# Shaping a minibinder against a cupin domain

The starting design is a 70-residue minibinder whose three helices sit against loops and short stretches of strand on its target, a cupin type-2 domain-containing protein from Bacillota. Nothing here is measured: structures and effects on binding alike are computed.

Target sequence: MAFIEPNPIQATNKADGNGTITIVKLLTPAELDGKCDMYAKVIIPPLCSIGVHEHHGNTETYHILSGTALYNDNGQEVTIGAGTTTFCPDGEKHGIANPSKTEDLVFMALIIKK

Starting design: TPAEAMAGMSPAQREEFKARERKENKEDVAFLAKIYYKSFLRAGYSEEQAREETARFRKALERYLESQLQ

Predicted structure:
């Protein structure tokens, strides 16, 4: 069993979204082994967001752990909560916002290379 | 949450709290809508599509924020 230290980083206005979010990368490039671009836990503070963006050469999955998300799926807004899994195919667009003024939105993010 | 903040408040205190929250909610929605409009444009949406998507986002956010005051 290998233990991997979390590597939290902060991103401000990611994809032209609002505020500063925390991305806790759970695997280094070595462990990703050229198969995935990222496996992370993402923490979006109240009213913060990742703007709508397109994926090129990869796909992205979010799995909501806690909180409420306004998720944009190619222009459609849906409200999702814990236990929901989203999938953005290569060439498509998505974004995610935390509509709460008091609670964090926390989800897992997986970016798979094509 | 608003529900947690209102716990223990009198009916009069709750109504004052909700009034303040609704005012803040309007300001927050307006601010975030401007950000989302710009992000839609940068994601390749036409101006018409960006307006439509921003309107949908506004409604979703307003609905959520109001639901927290019920």
């Amino acid at each position: 069993m290998a233990f991997i230290e979390p590597n939290p980083i902060q991103a401000t206005n990611k994809a032209d979204g609002n505020g500063t979010i925390t991305i806790v990368k759970l695997l280094t490039p070595a462990e990703l082994d050229g198969k995935c671009d990222m496996y992370a836990k993402v923490i979006i503070p109240p009213l913060c967001s990742i703007g709508v963006h397109e994926h090129h050469g990869n796909t992205e999955t979010y799995h909501i752990l806690s909180g409420t998300a306004l998720y944009n799926d190619n222009g459609q807004e849906v409200t999702i909560g814990a236990g929901t899994t989203t999938f953005c195919p290569d060439g498509e667009k998505h974004g995610i916002a935390n509509p709460s003024k008091t609670e964090d939105l926390v989800f897992m993010a997986l970016i798979i290379k094509k | 949450t608003p529900a947690e903040a209102m716990a223990g408040m009198s009916p009069a205190q709750r109504e004052e709290f909700k009034a303040r929250e609704r005012k803040e909610n309007k300001e927050d929605v307006a601010f975030l809508a401007k950000i989302y409009y710009k992000s839609f444009l940068r994601a390749g949406y036409s101006e018409e599509q960006a307006r439509e998507e921003t309107a949908r986002f506004r409604k979703a956010l307003e609905r959520y924020l109001e639901s927290q005051l019920q």

On binder helix 2, E21, E24 and D28 form salt bridges with target K101. Farther along, L32 and I35 cover the region of target G17, N18 and L47, R42 pairs with target D16, and F40 and A43 rest on target V52. Binder Y45, in the following loop, reaches target G75 and K93. Helix 3 runs back across target E77, L70 and P99, while the binder's N-terminus lies near target E103.

Each step makes one change to the parent sequence, the best design so far.

## The turn between helices 2 and 3

What happens with Y to F at position 45? The variant ranks worse. Tyrosine leans on target K93 and hydrogen-bonds to the backbone of target G75. Phenylalanine keeps the ring without the hydroxyl, so the missing bond is the likely cause, although the variant cannot be placed reliably on the target.

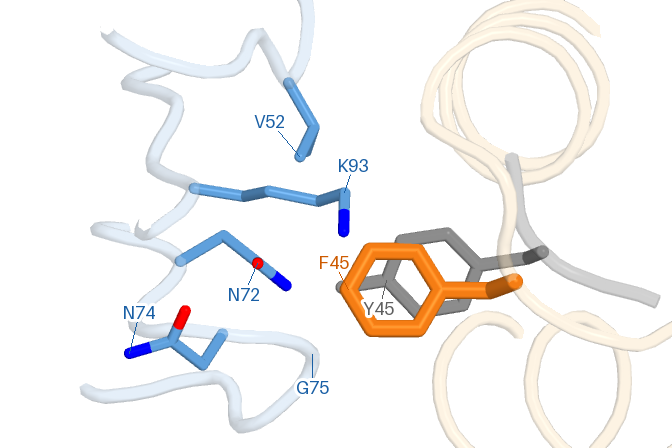
Y to F at position 45 near target G75 and K93, with the old side chain gray, the new one orange and target residues blue. In every panel, a dashed line is a polar contact in that particular model; some don't hold up in repeat predictions, and the text doesn't count them.

And A to L at position 43? This is predicted to impair binding. Alanine sits against target V52 while its backbone hydrogen-bonds to target K93. Leucine's contacts are uncertain, but its bulk may prevent so close an approach.

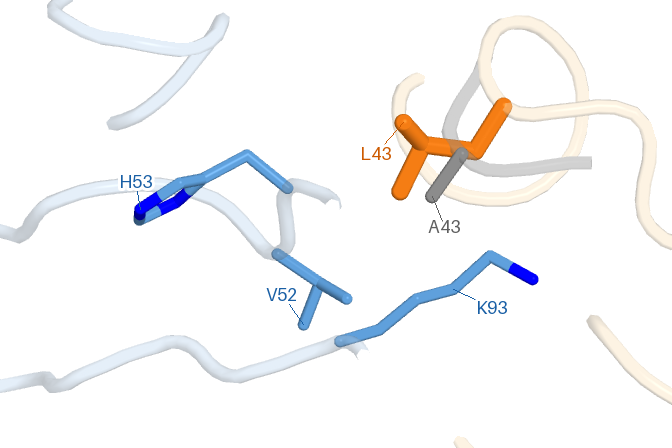
A to L at position 43, overlaid on the parent's pose, with target V52, H53 and K93.

## The face of helix 3

How does Y to A at position 64 fare? Predicted affinity decreases. The tyrosine lies over target T68, P99 and S100, and aromatic rings often stack well on proline. No dependable pose emerges for alanine, whose methyl group presumably covers too little of this patch.

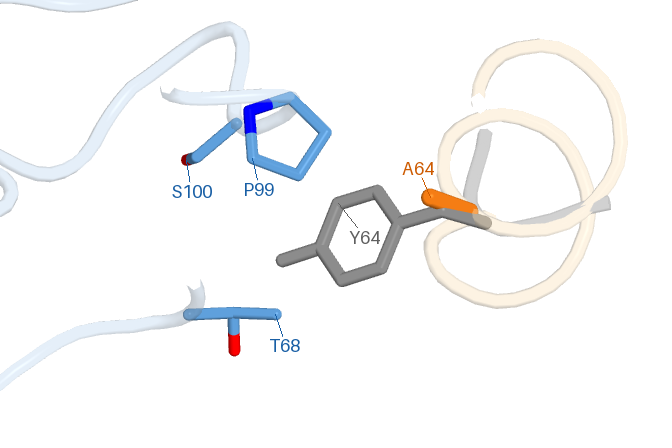
Y to A at position 64, with target T68, P99 and S100.

What about F to R at position 57? It is predicted to be deleterious. Phenylalanine contacts target L70 and E77. Arginine could in principle pair with the glutamate, but the modelled complex is too uncertain to show it. Losing a nonpolar ring beside the leucine is a plausible cost.

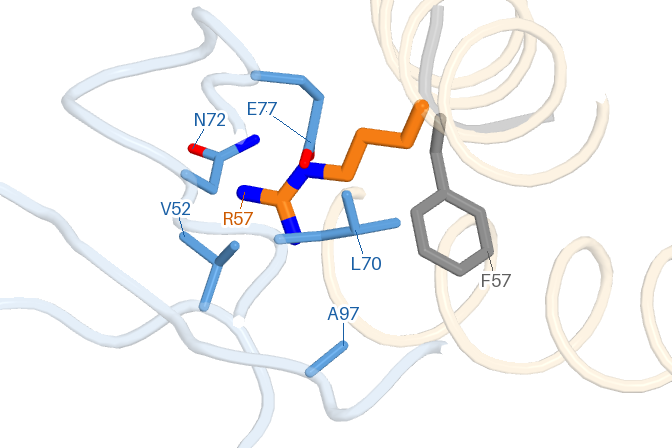
F to R at position 57, overlaid on the parent's pose, with target L70 and E77.

What follows from Y to Q at position 64? The design ranks worse, and its placement is unclear. Glutamine reaches farther than alanine, but a flexible, polar side chain seems a poor substitute for a flat ring against target P99.

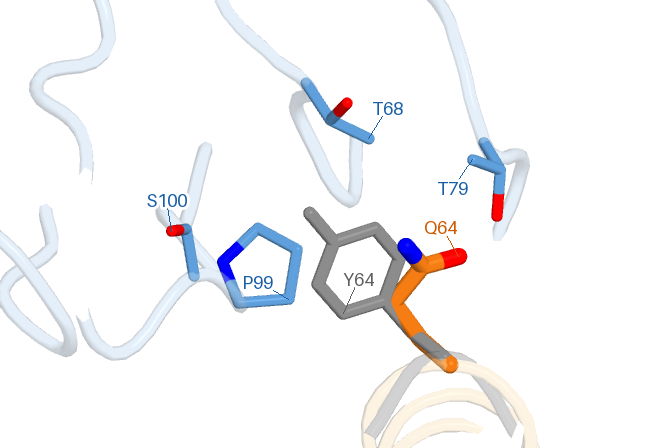
Y to Q at position 64, overlaid on the parent's pose, with target T68, P99 and S100.

And Y to I at position 64? Predicted affinity falls, again without a trustworthy pose. Isoleucine is hydrophobic, so nonpolar character alone appears insufficient over target T68, P99 and S100. Like alanine and glutamine, it lacks tyrosine's broad face.

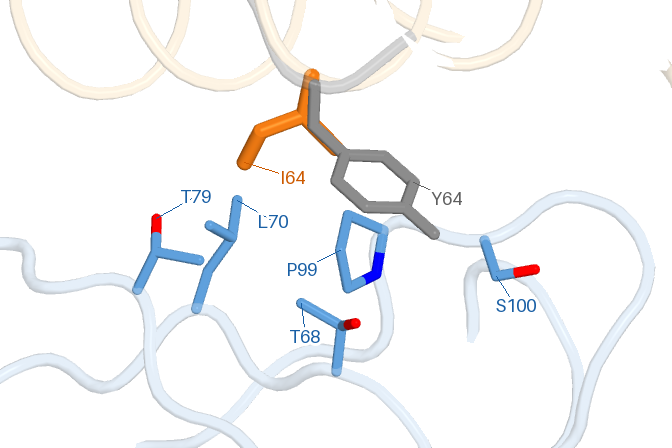
Y to I at position 64, overlaid on the parent's pose, with target T68, L70 and P99.

## The middle of helix 2

What does Y to F at position 36 do? It is predicted to impair binding. This tyrosine has no steady partner on the target, and the variant's arrangement is unresolved, so the contacts do not explain the result.

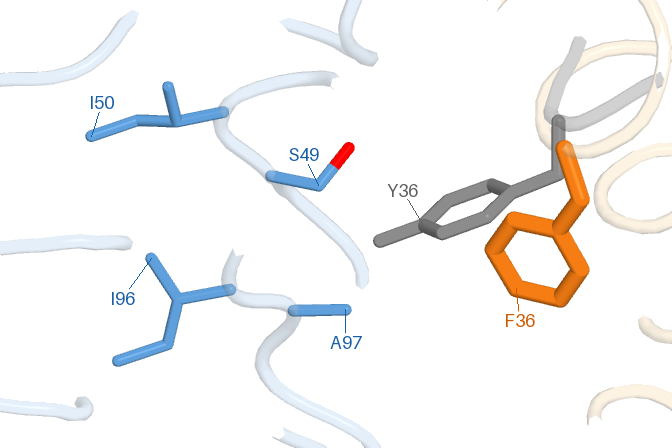
Y to F at position 36, overlaid on the parent's pose, with target S49, I50, I96 and A97.

Where does D to R at position 28 rank? Worse than the parent sequence. Aspartate touches target L47 and forms a salt bridge with target K101. The new contacts are unknown, but reversing the charge probably turns attraction to that lysine into repulsion.

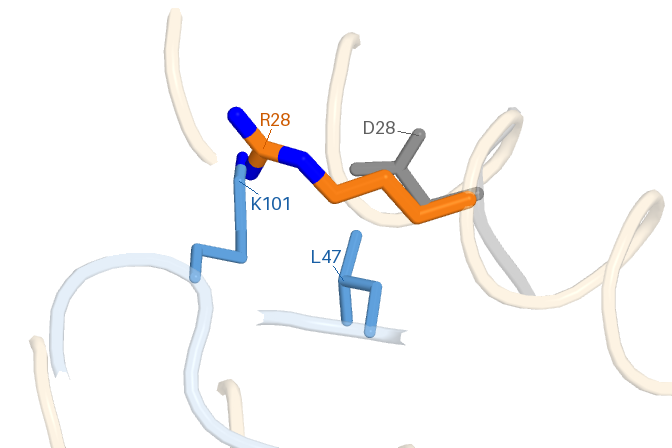
D to R at position 28, overlaid on the parent's pose, with target L47 and K101.

## The loop beside target G75

How does Y to H at position 45 compare? The change is predicted to be deleterious, and leaves the binder's position in doubt. Histidine is aromatic and can donate a hydrogen bond, but it may be too short to reach target G75 while resting on target K93 as tyrosine does.

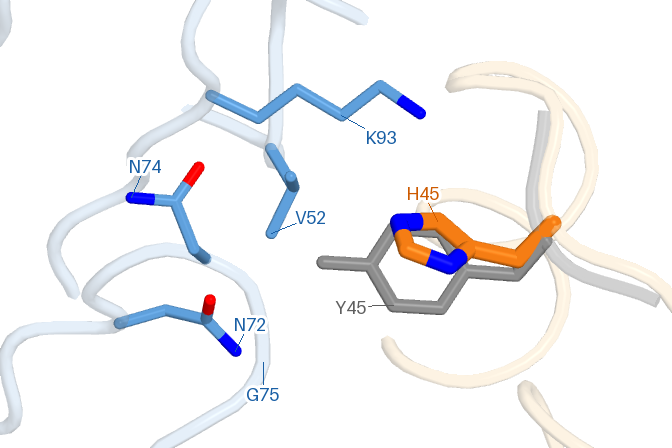
Y to H at position 45, with target N74, G75 and K93.

What of Y to L at position 45? It ranks worse, with no reliable structure to inspect. Leucine might cover the carbon chain of target K93, but its side chain offers target G75 no hydrogen bond. Together, the replacements here suggest that both tyrosine's reach and its hydroxyl matter.

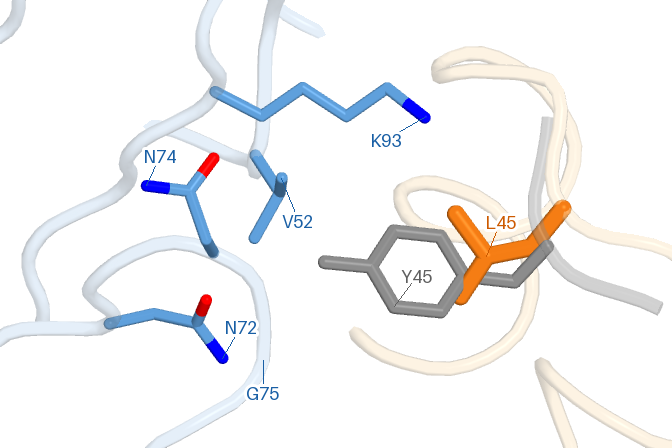
Y to L at position 45, with target V52, G75 and K93.

## Along target G75 to E77

What happens with Y to K at position 36? Predicted affinity increases greatly, and this variant replaces the starting design as the parent sequence. Where tyrosine has no steady contact, lysine forms a salt bridge with target E77. Elsewhere, the bridge from binder D28 to target K101 is lost. Since phenylalanine here ranks worse, the gain likely comes from lysine's positive charge and flexible reach, more than from removing tyrosine.

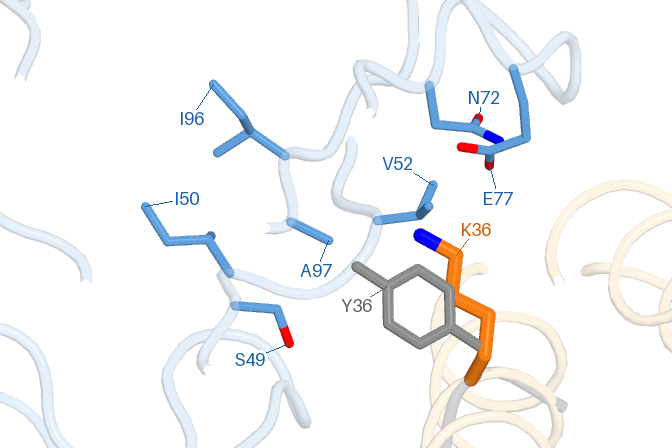
Y to K at position 36, with target V52, N72 and E77.

With K36 in the binder, what does E to N at position 53 do? It is predicted to improve binding, and joins K36 in the parent sequence. Both residues lie against target G75, but binder R56 now meets target Q76, and binder A60 meets target E77. A shorter, uncharged side chain may let helix 3 settle closer to this acidic stretch.

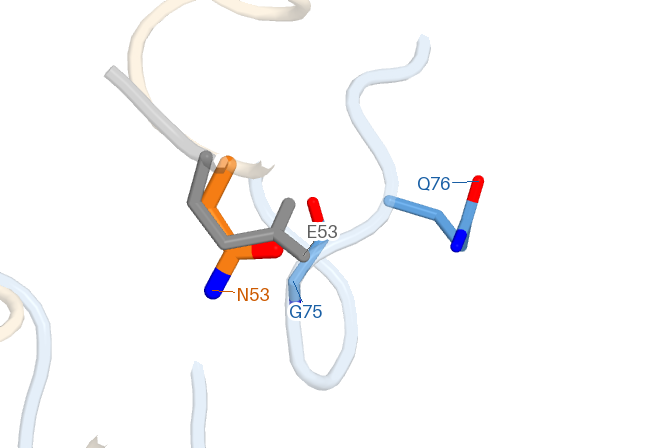
E to N at position 53, with target G75 and Q76.

How about F to Y at position 57? This is predicted to be neutral, so phenylalanine stays. Either ring contacts target L70 and E77, and the hydroxyl adds no evident interaction. Set beside the arginine result, this suggests that the ring is the useful feature.

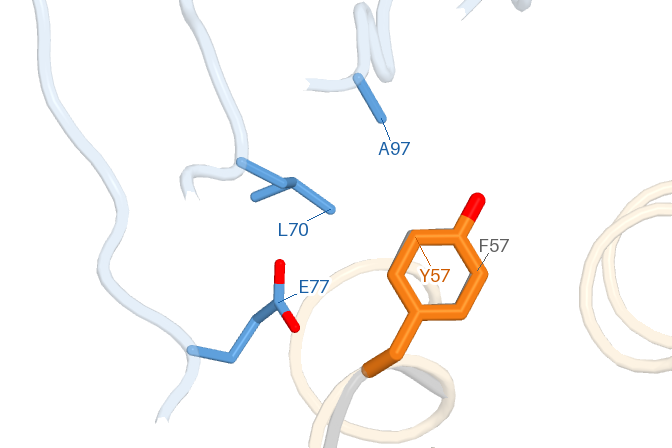
F to Y at position 57, with target L70, E77 and A97.

## The target loops around P99 and N18

What comes of P to Q at position 2? The ranking is about the same, and the change is not kept. Proline has no lasting target contact, and glutamine only grazes target K101 and T102. Binder T1 gains a backbone hydrogen bond to target E103, apparently worth little at the end of the chain.

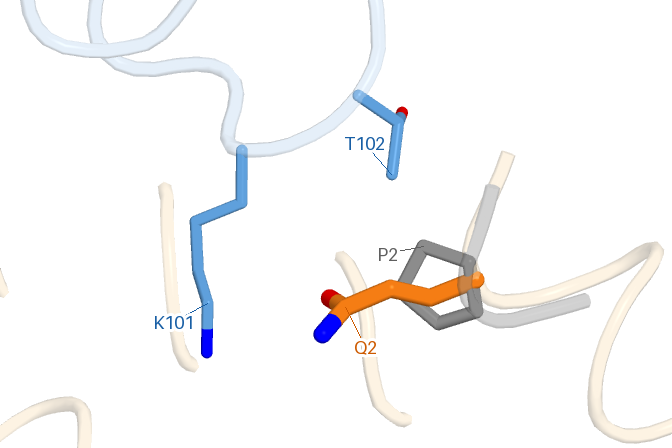
P to Q at position 2, with target K101 and T102.

And Y to F at position 64? Predicted affinity is essentially unchanged, and the parent sequence keeps tyrosine. Phenylalanine covers the same target residues, T68, P99 and S100. The hydroxyl therefore looks dispensable here, unlike at binder position 45, where it has a backbone partner.

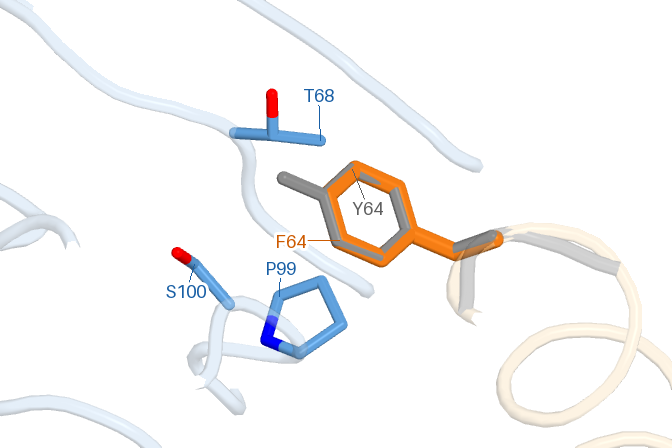
Y to F at position 64, with target T68, P99 and S100.

How does F to L at position 31 fare? It is predicted to be neutral and is not carried forward. Phenylalanine merely brushes target N18, and leucine makes no steady contact, so there is probably little to lose.

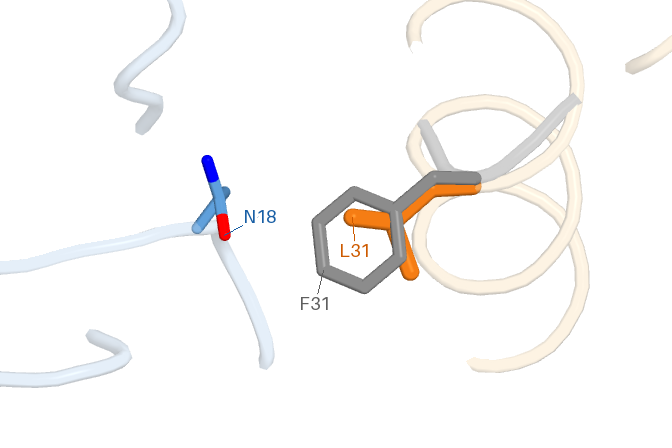
F to L at position 31, with target N18.

## The whole interface

The best design carries Y to K at position 36 and E to N at position 53. It ranks far better than the start, and its interface is predicted with confidence.

Final design: TPAEAMAGMSPAQREEFKARERKENKEDVAFLAKIKYKSFLRAGYSEEQARENTARFRKALERYLESQLQ

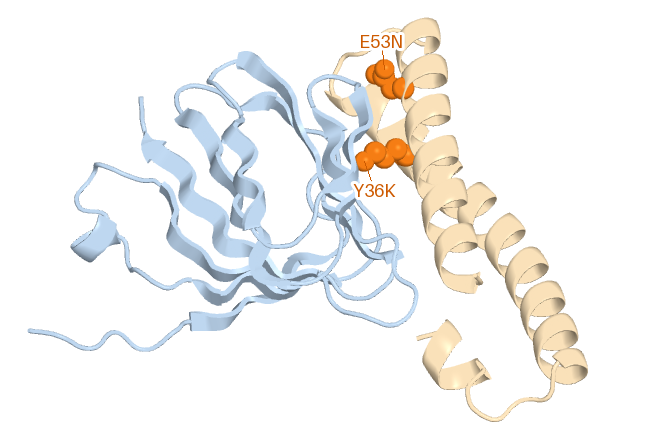
The final complex, with the target pale blue, the binder pale orange and side chains that differ from the start as orange spheres.

In this complex, binder D28 again pairs with target K101, and binder R56 hydrogen-bonds to the backbone of target G75. The bridge from binder K36 to target E77 is not among the final contacts, so the predicted benefit of lysine is firmer than its explanation.

So what does this target want from a binder? Near target G75 to E77, the predictions favor lysine at binder position 36 and uncharged asparagine at 53. They favor aromatic rings at 57 and 64, over target L70 and P99, with phenylalanine and tyrosine about equal. At the turn they prefer a small alanine at 43 and specifically tyrosine at 45, and facing target K101 they prefer an acid at 28. Binder positions 2 and 31 tolerate the changes tried.

The predictions argue against leucine's bulk at 43, a positive charge at 28, phenylalanine at 36, giving up the hydroxyl at 45, and removing the ring at 57 or 64.